A proline near the end of the target chain, the first of two in a row, offers a rigid ring for a binder to lean against. It lies in a loop of the ATP-dependent metalloprotease FtsH from Calothrix sp. PCC 6303, of which the sequence here may represent a single domain. The binder is a 114-residue nanobody, numbered sequentially along its chain. All structures and outcomes below are computational predictions, untested by experiment.

Target sequence: MQRLLTIIILLTLSGCIQKPVMPRETWEYGRFVQEVKNGKVEKVSLTSDRTTAIVKVKQDPDLKEVSLIQDPNLINILSQNEVDLSILPPSDR

Starting nanobody: QVQLVESGGGLVQVGGSLRLSCVVSGSIFSGALIGWYRQAPGKRREMVADIFSDGDSIYAGSVKGRFTISRDNAKKTSYLQMNNVKPEDTGVYYCRLIAESSYWGQGTQVTVSS

Predicted starting complex, target first:
């Protein structure tokens, strides 16, 4: 009496279809400061580690990302140009 | 652990309305930026709307005046009210929580029938 072993080969489609991450438009720090002083920036959200700013430009639906440098004058520049400043919460791993 | 769950997708007739919800679990919500994105078949994922922690909002030109993003910080929930929907609004809608890093939901399908 032979038992038929049905080998079901499950072809696992390793479809690691990662959801696409759309790159955010980036500004260099110098451009960012210039746009702030020109009155083009409405809001800035800083990451809690102060490495990155998310920037809302007036009348522009595209948020900008800025890699920050250590500039002790940044907060004064934002305040003097009436930029709405906020802090994003830290990421949790 | 942060998790986002979208709901409220489905079939809607042209000119109709639909409300999407995104419930965020975990400790991060109140200071975060929330975005809604969509991906139509054969197209790249695109921004639909963003809402800041203070309720200030931004819309893509294609949905401005028809869609409304809102948030309820107490419920850790964002809503996308879709009015006067068009065939071009068909796609998978994703919510995004923007903190120091970004977190995405799994998406909810919206299909606009003529």
């Amino acid at each position: 009496m032979q038992r038929l072993l049905t080998i079901i080969i499950l072809l696992t489609l390793s479809g690691c279809i990662q959801k696409p991450v759309m790159p955010r438009e980036t500004w260099e720090y110098g451009r960012f400061v210039q746009e702030v002083k020109n009155g083009k920036v409405e809001k800035v959200s800083l990451t809690s580690d102060r490495t990155t700013a998310i920037v809302k430009v007036k009348q522009d639906p595209d948020l900008k990302e800025v890699s920050l440098i250590q500039d002790p004058n940044l907060i004064n520049i934002l305040s003097q140009n009436e930029v709405d400043l906020s802090i994003l919460p830290p990421s949790d791993r | 652990q942060v998790q986002l769950v979208e709901s409220g997708g489905g079939l809607v007739q042209v000119g109709g309305s639909l409300r999407l919800s995104c419930v965020v679990s975990g400790s991060i919500f109140s200071g975060a930026l929330i975005g809604w994105y969509r991906q139509a078949p054969g197209k790249r994922r695109e921004m639909v709307a963003d809402i800041f922690s203070d309720g200030d909002s931004i819309y893509a030109g294609s949905v401005k005046g028809r869609f409304t993003i809102s948030r309820d910080n107490a419920k850790k929930t964002s809503y996308l009210q879709m009015n006067n929907v068009k065939p071009e609004d068909t796609g998978v809608y994703y919510c995004r929580l923007i903190a120091e890093s970004s977190y995405w939901g799994q998406g909810t399908q919206v299909t606009v029938s003529s």

The proline is target P89, against which binder I28 and A32 of CDR1 and A99 of CDR3 initially pack. CDR2 covers a second patch, around the target's strand residues K43 and K56. Each variant is built on, and compared with, the best design so far, called the reference. Mutations always refer to the binder.

## Variant 1: CDR2 acids and a CDR3 tyrosine

With the reference as the baseline, D50->G, D54->E and Y103->K are predicted to lower affinity sharply. In the reference, binder D50 grazes target L63, binder D54 forms a salt bridge with target K43, and binder Y103 hydrogen-bonds to the backbone of target D92. The variant has no reliable pose, so the damage cannot be traced to any one change.

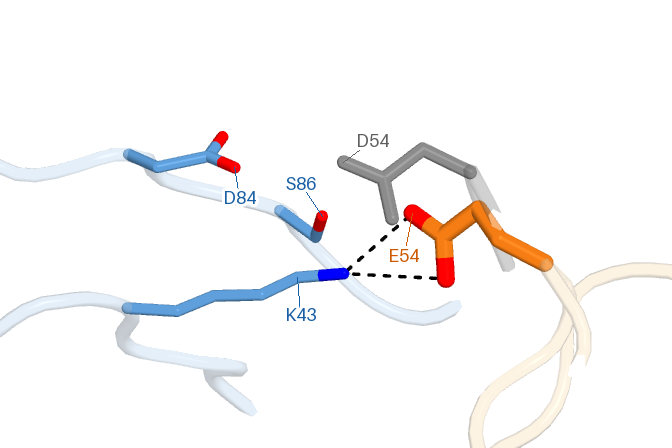
D54->E beside target K43, D84 and S86, with the old side chain in gray, the new in orange and target residues in blue. In every panel, a dashed line is a polar contact in that particular model; the text counts only contacts that most of the models share.

## Variant 2: Positions 56 and 101

If D56->I and S101->Q are made in this binder, predicted binding falls steeply. Binder D56 forms salt bridges with target K43 and K56, and binder S101 hydrogen-bonds to target S91. No dependable pose emerges. Isoleucine cannot pair with the lysines, a plausible cause, although the longer glutamine may also contribute.

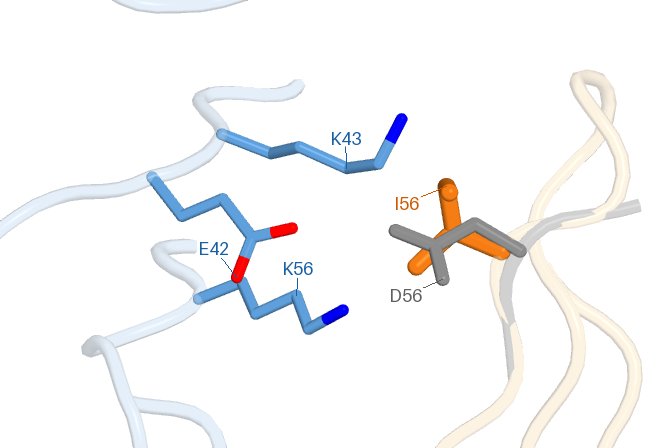
D56->I overlaid on the reference pose, with target E42, K43 and K56.

## Variant 3: Positions 32 and 56

Against the reference, A32->L and D56->Q are predicted to leave a much poorer binder, again without a settled pose. Glutamine keeps position 56 polar but uncharged, while leucine may crowd the alanine's place against target P89. Both replacements of binder D56 suggest that its charge matters, though neither is tested alone.

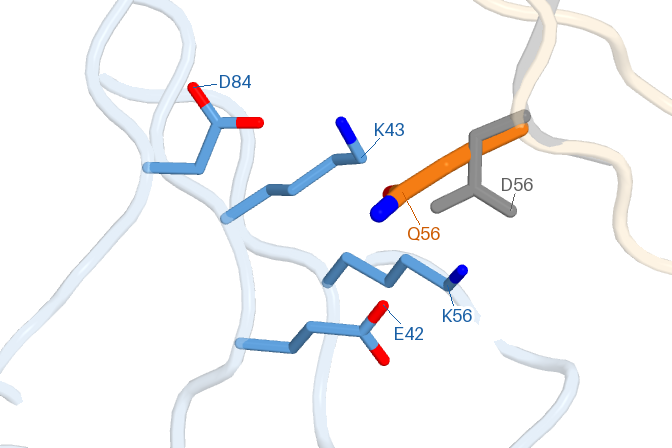
D56->Q overlaid on the reference pose, with target E42, K43, K56 and D84.

## Variant 4: Positions 52, 99 and 100

The combination F52->Q, A99->L and E100->Q registers a drop in predicted affinity. The nanobody docks differently, with its residue 52 leaving target K43 and K56 to hydrogen-bond with target S48 and R50. Binder L99 makes a backbone hydrogen bond to target I87, while binder Q100 loses the glutamate's backbone bond to target P89. The new arrangement apparently fails to repay what is lost.

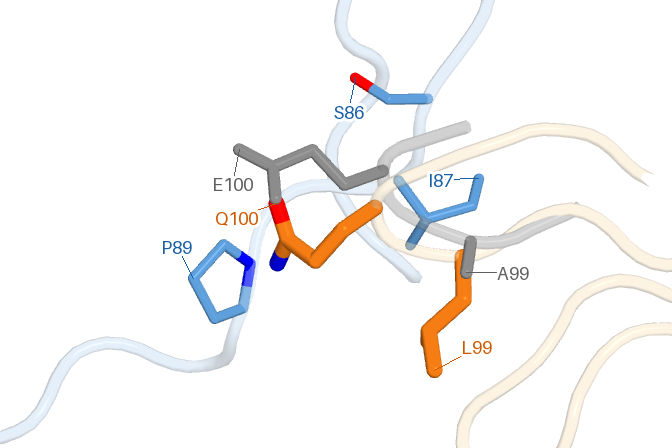
E100->Q and A99->L near target S86, I87 and P89, with the old binder overlaid on the new pose.

## Variant 5: An aromatic ring at 28

For I28->Y, predicted affinity is classed as compromised. The isoleucine packs against target P89, S91 and D92, whereas the tyrosine lies against P89, P90 and R93. Aromatic rings generally suit prolines, but binder Y103 also loses its hydrogen bond to the backbone of target D92, which may outweigh the new packing.

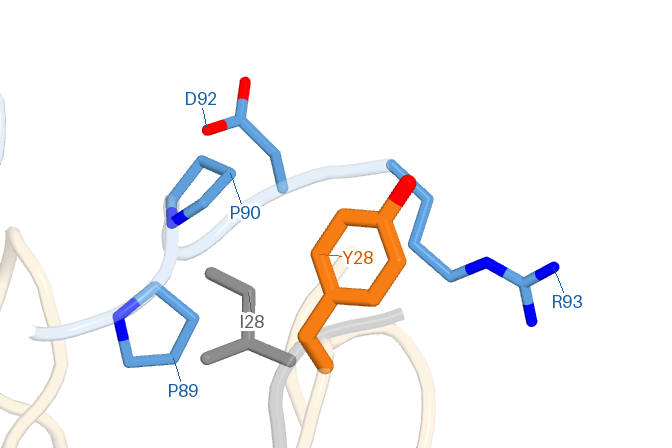
I28->Y near target P89, P90, D92 and R93, with the old binder overlaid on the new pose.

## Variant 6: Positions 33 and 100

If L33->I and E100->Q were made, binding would be expected to improve. Binder I33 packs against target L88, which the leucine only brushes. At binder position 100, the glutamate sits close to the like charge of target D49. Glutamine instead hydrogen-bonds to target S48 and D49 and keeps the backbone bond to P89. Relief of repulsion is a likely benefit, though it cannot be separated from the new packing. Both mutations enter the reference.

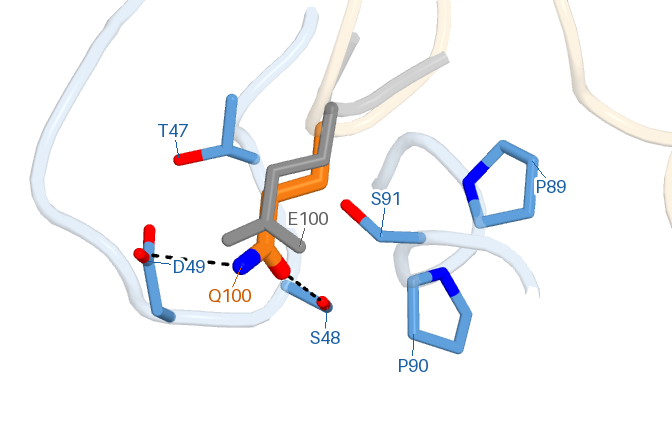
E100->Q among target T47, S48, D49, P89, P90 and S91.

## Variant 7: Threonines at 27 and 50

Taking the new reference as the baseline, S27->T and D50->T lower predicted affinity greatly. The pose changes, binder residue 27 loses its hydrogen bond to target D92, and binder residue 50 trades a faint contact with target L63 for one with I75. These small local differences do not explain the rearrangement.

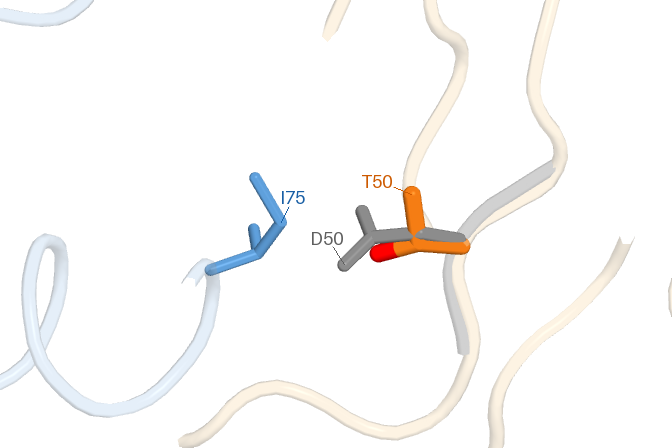
D50->T near target I75, with the old binder overlaid on the new pose.

## Variant 8: Positions 57, 99 and 100

When S57->T, A99->G and Q100->Y are introduced, predicted binding goes down markedly, and no credible pose remains. Binder S57 has no lasting target contact, so suspicion falls on CDR3. Glycine removes the methyl group that rests on target P89, and tyrosine probably cannot reproduce the glutamine's hydrogen bonds to target S48 and D49.

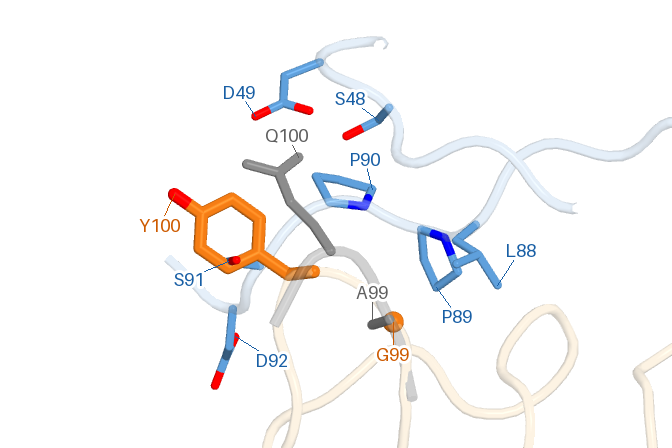
Q100->Y and A99->G overlaid on the reference pose, with target S48, D49 and L88 through D92.

## Variant 9: Larger residues at 31 and 50

Relative to the reference, G31->Y and D50->E are predicted to give a far weaker binder. The old residues barely reach the target, whereas binder Y31 packs against target P89 and binder E50 forms a salt bridge with target R24. Both look favorable, and the loss of binder I58's packing on target P61 seems too small to explain the result.

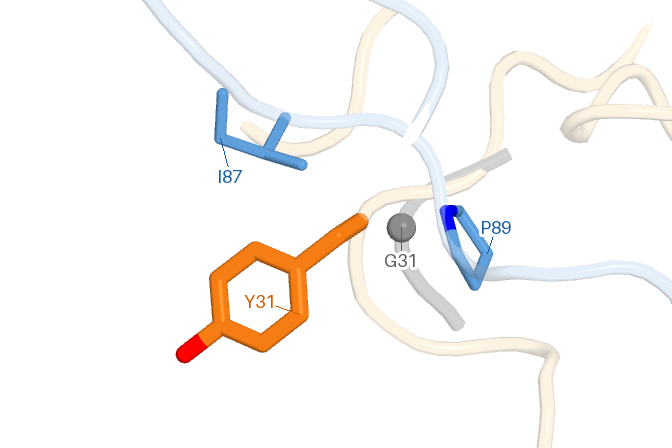
G31->Y beside target I87 and P89.

## Variant 10: Positions 57 and 100

The pair S57->A and Q100->F shows a large fall in predicted affinity and cannot be placed reliably on the target. Phenylalanine has no side-chain hydrogen-bonding groups to offer target S48 and D49. A poor fit for aromatic rings here would explain both this variant and variant 8, although each also alters binder S57.

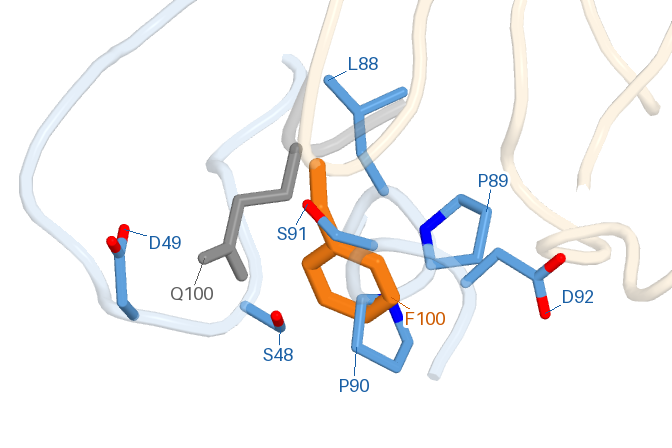
Q100->F overlaid on the reference pose, with target S48, D49 and L88 through D92.

## Variant 11: Positions 30, 96 and 103

Predicted affinity for S30->Y, R96->I and Y103->I ranks as essentially unaltered, and the reference stands. None of the new residues holds a steady target contact. Binder R96 no longer brings a positive charge near target R24, but binder Y103's hydrogen bond to the backbone of target D92 disappears. The effects may cancel, or each may be small.

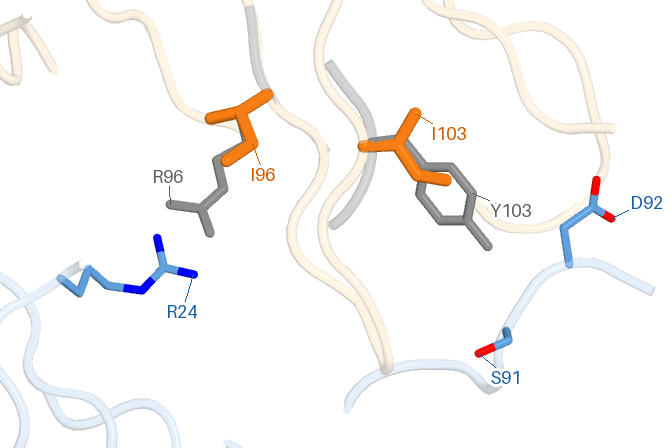
Y103->I and R96->I with target R24, S91 and D92.

## Variant 12: Positions 31, 33 and 59

Were G31->A, I33->Y and Y59->I made, binding would be expected to suffer severely. The nanobody shifts, and its residue 33 leaves target L88 for I75 and I87. Binder residues 31 and 59 lose their light contacts with the target, around P89 and P61 respectively. The tyrosine may be too large for the space beside target L88.

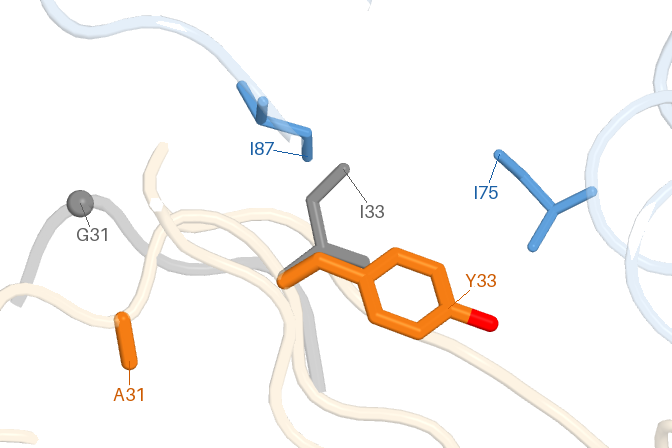
I33->Y and G31->A near target I75 and I87, with the old binder overlaid on the new pose.

## Variant 13: Positions 33 and 59

Judged from the reference, I33->T and Y59->I are predicted to reduce affinity heavily, leaving no trustworthy pose. Threonine is branched like isoleucine but smaller and more polar, so it probably packs less well on target L88. However, Y59->I is shared with variant 12 and could contribute to both losses.

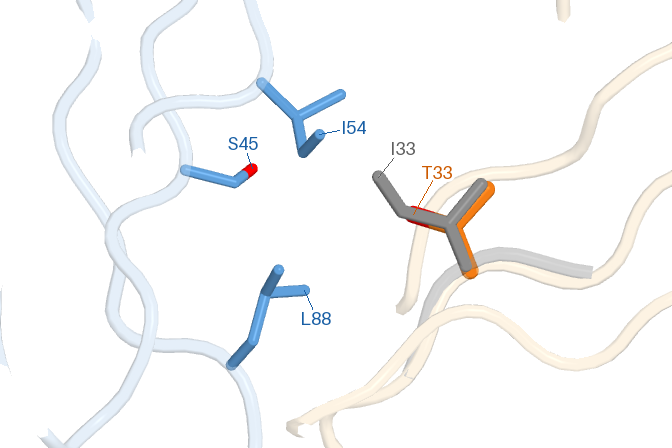
I33->T overlaid on the reference pose, with target S45, I54 and L88.

## Variant 14: Histidine at 26

If G26->H is made, predicted binding stays about where it is. Unlike the glycine, the histidine packs against target D92 and hydrogen-bonds to it, and binder I33 gains packing on target I54. A bond at the edge of the site may simply replace one to water. The mutation is not kept.

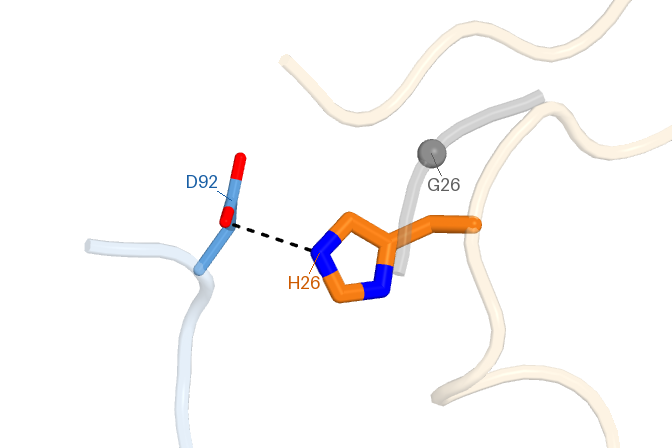
G26->H beside target D92.

## Variant 15: Threonine at 52

Against the reference, F52->T is predicted to produce a much weaker binder, with no well-defined pose. The phenylalanine lies against target K43, K56 and L63, and this lone mutation isolates its importance. Its ring probably covers the leucine and the hydrocarbon stems of the lysines in a way that neither threonine nor the glutamine of variant 4 can.

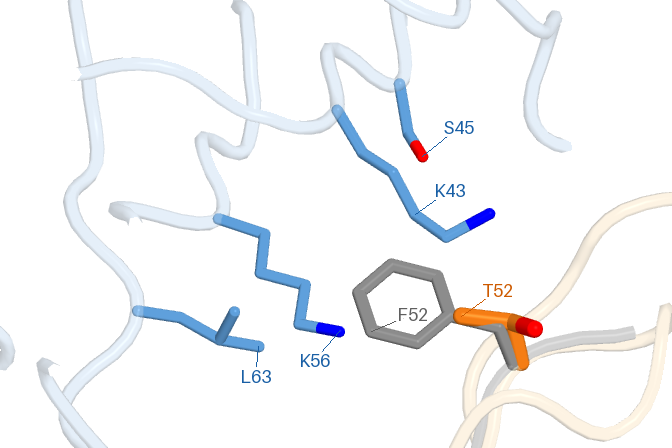
F52->T overlaid on the reference pose, with target K43, S45, K56 and L63.

## Variant 16: Rings at 27, 28 and 102

The set S27->H, I28->Y and S102->Y registers a rise in predicted affinity and becomes the reference. Binder H27 packs on target D92 instead of hydrogen-bonding to it, binder Y28 extends from target P89 onto P90, and the previously unengaged binder position 102 hydrogen-bonds to target E65. Binder I33 and I98 gain packing on target I54, although binder V2 and S101 lose their bonds to target D92 and S91. Because I28->Y alone is unfavorable in variant 5, the gain probably depends on its partners or on the mutations adopted since.

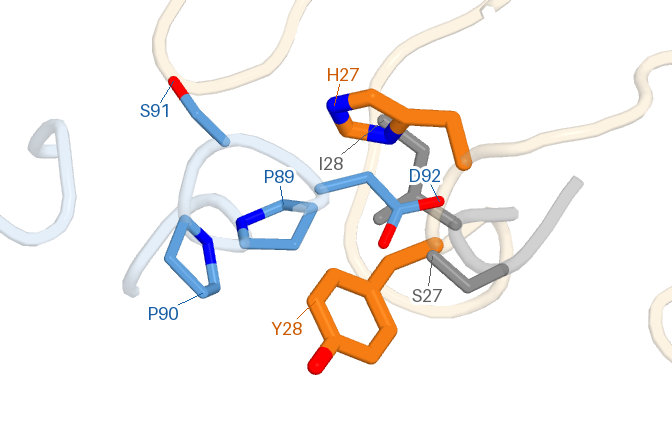
I28->Y and S27->H beside target P89, P90, S91 and D92.

## Variant 17: Positions 27, 99 and 100

For H27->S, A99->G and Q100->Y, predicted affinity is classed as badly compromised. Binder residues 27 and 99 lose touch with target D92 and P89. Binder Y100 still hydrogen-bonds to the backbone of target P89, but the glutamine's contacts with target T47, S48 and D49 are gone. Binder A32 also leaves target P89, and binder Y102 releases target E65, suggesting a general loosening.

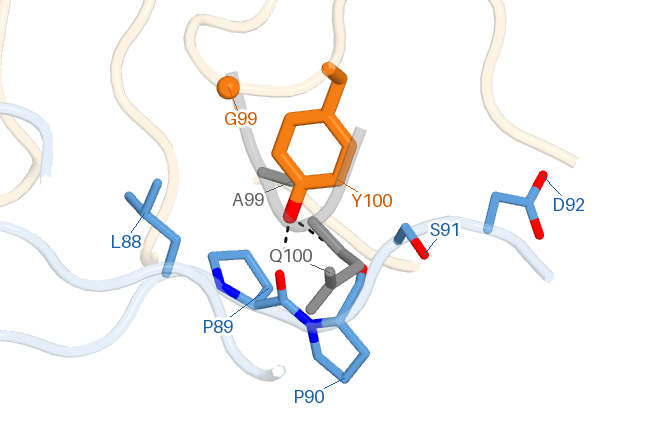
Q100->Y and A99->G near target L88 through D92, with the old binder overlaid on the new pose.

## Variant 18: Charge reversal at 96

If R96->E were made, binding would be expected to strengthen. The arginine only skims target L63, whereas the glutamate forms a salt bridge with target R24. Binder H27 gains a hydrogen bond to the backbone of target P90, binder S101 recovers its bond to target S91, and binder Y102 packs on target I54. Since variant 11 removes the arginine without net benefit, the gain probably comes from supplying the opposite charge. The mutation is retained.

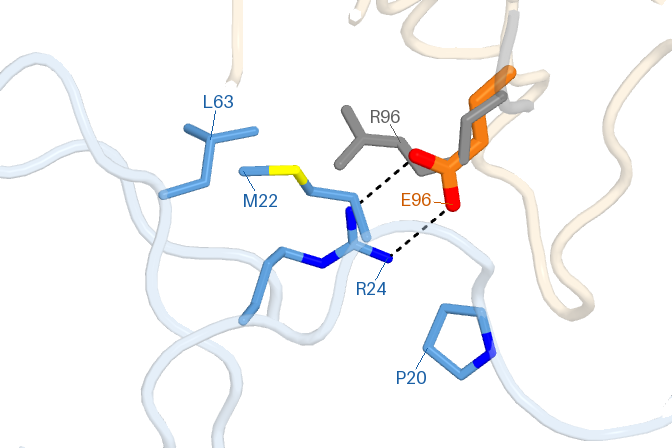
R96->E with target P20, M22, R24 and L63.

## Variant 19: Histidines at 26 and 101

With the reference as the baseline, G26->H and S101->H leave predicted affinity roughly level. Binder H26 packs on target D92, and binder H101 hydrogen-bonds to target S91 as the serine does. Binder H27 exchanges its bond to target P90 for one to D92, while some packing on target T47 and P20 is lost. The trade appears even, and neither mutation is kept.

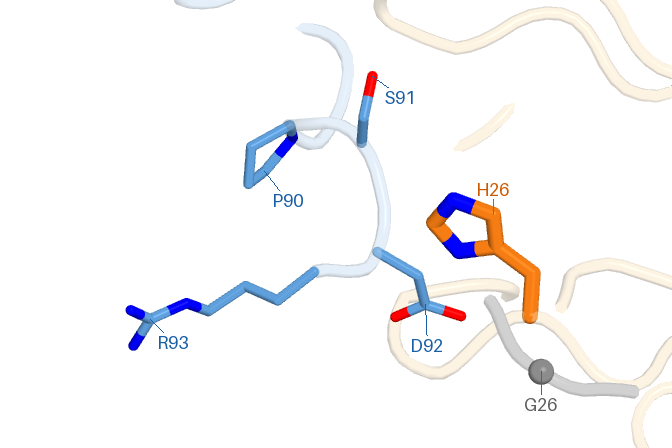
G26->H beside target P90, S91, D92 and R93.

## What the target wants

The best design is variant 18, which carries S27->H, I28->Y, L33->I, R96->E, E100->Q and S102->Y. It has a confidently modelled interface and is predicted to bind far better than the starting nanobody.

Final sequence: QVQLVESGGGLVQVGGSLRLSCVVSGHYFSGAIIGWYRQAPGKRREMVADIFSDGDSIYAGSVKGRFTISRDNAKKTSYLQMNNVKPEDTGVYYCELIAQSYYWGQGTQVTVSS

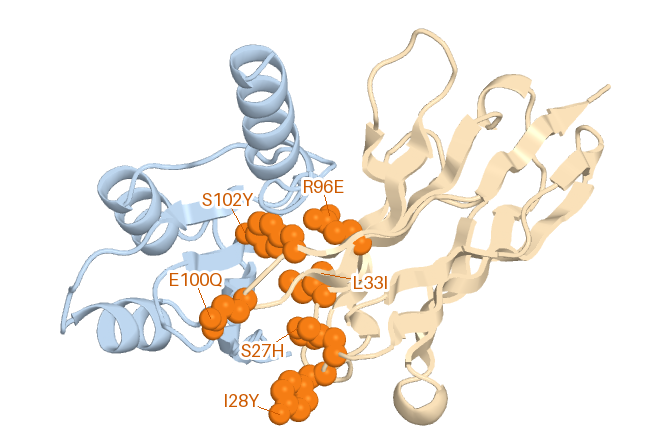
The final complex, with the target in pale blue, the binder in pale orange and side chains that differ from the start as orange spheres.

The predictions favor a binder that meets the target's basic residues with acids: binder E96 at target R24, and binder D54 and D56 at the K43 and K56 patch, with the ring of binder F52 alongside. Near target S48 and D49, they favor a neutral hydrogen-bonding side chain, binder Q100, whose backbone also pairs with target P89. That proline is covered by the small binder A32 and A99 and, in the final context, Y28. Target I54 and L88 suit the aliphatic binder I33, while target E65 accepts a hydrogen bond from binder Y102. Binder framework residues Y37, R45 and W104 complete the interface around target V21.

The clearest change to avoid is replacing binder F52 with a small polar residue. Aromatic rings at binder position 100, neutral residues at 56, tyrosine or threonine at 33 and replacements of D50 also fare poorly, though only ever in combination with other mutations. Extra contacts from binder position 26 to target D92 bring no clear predicted gain.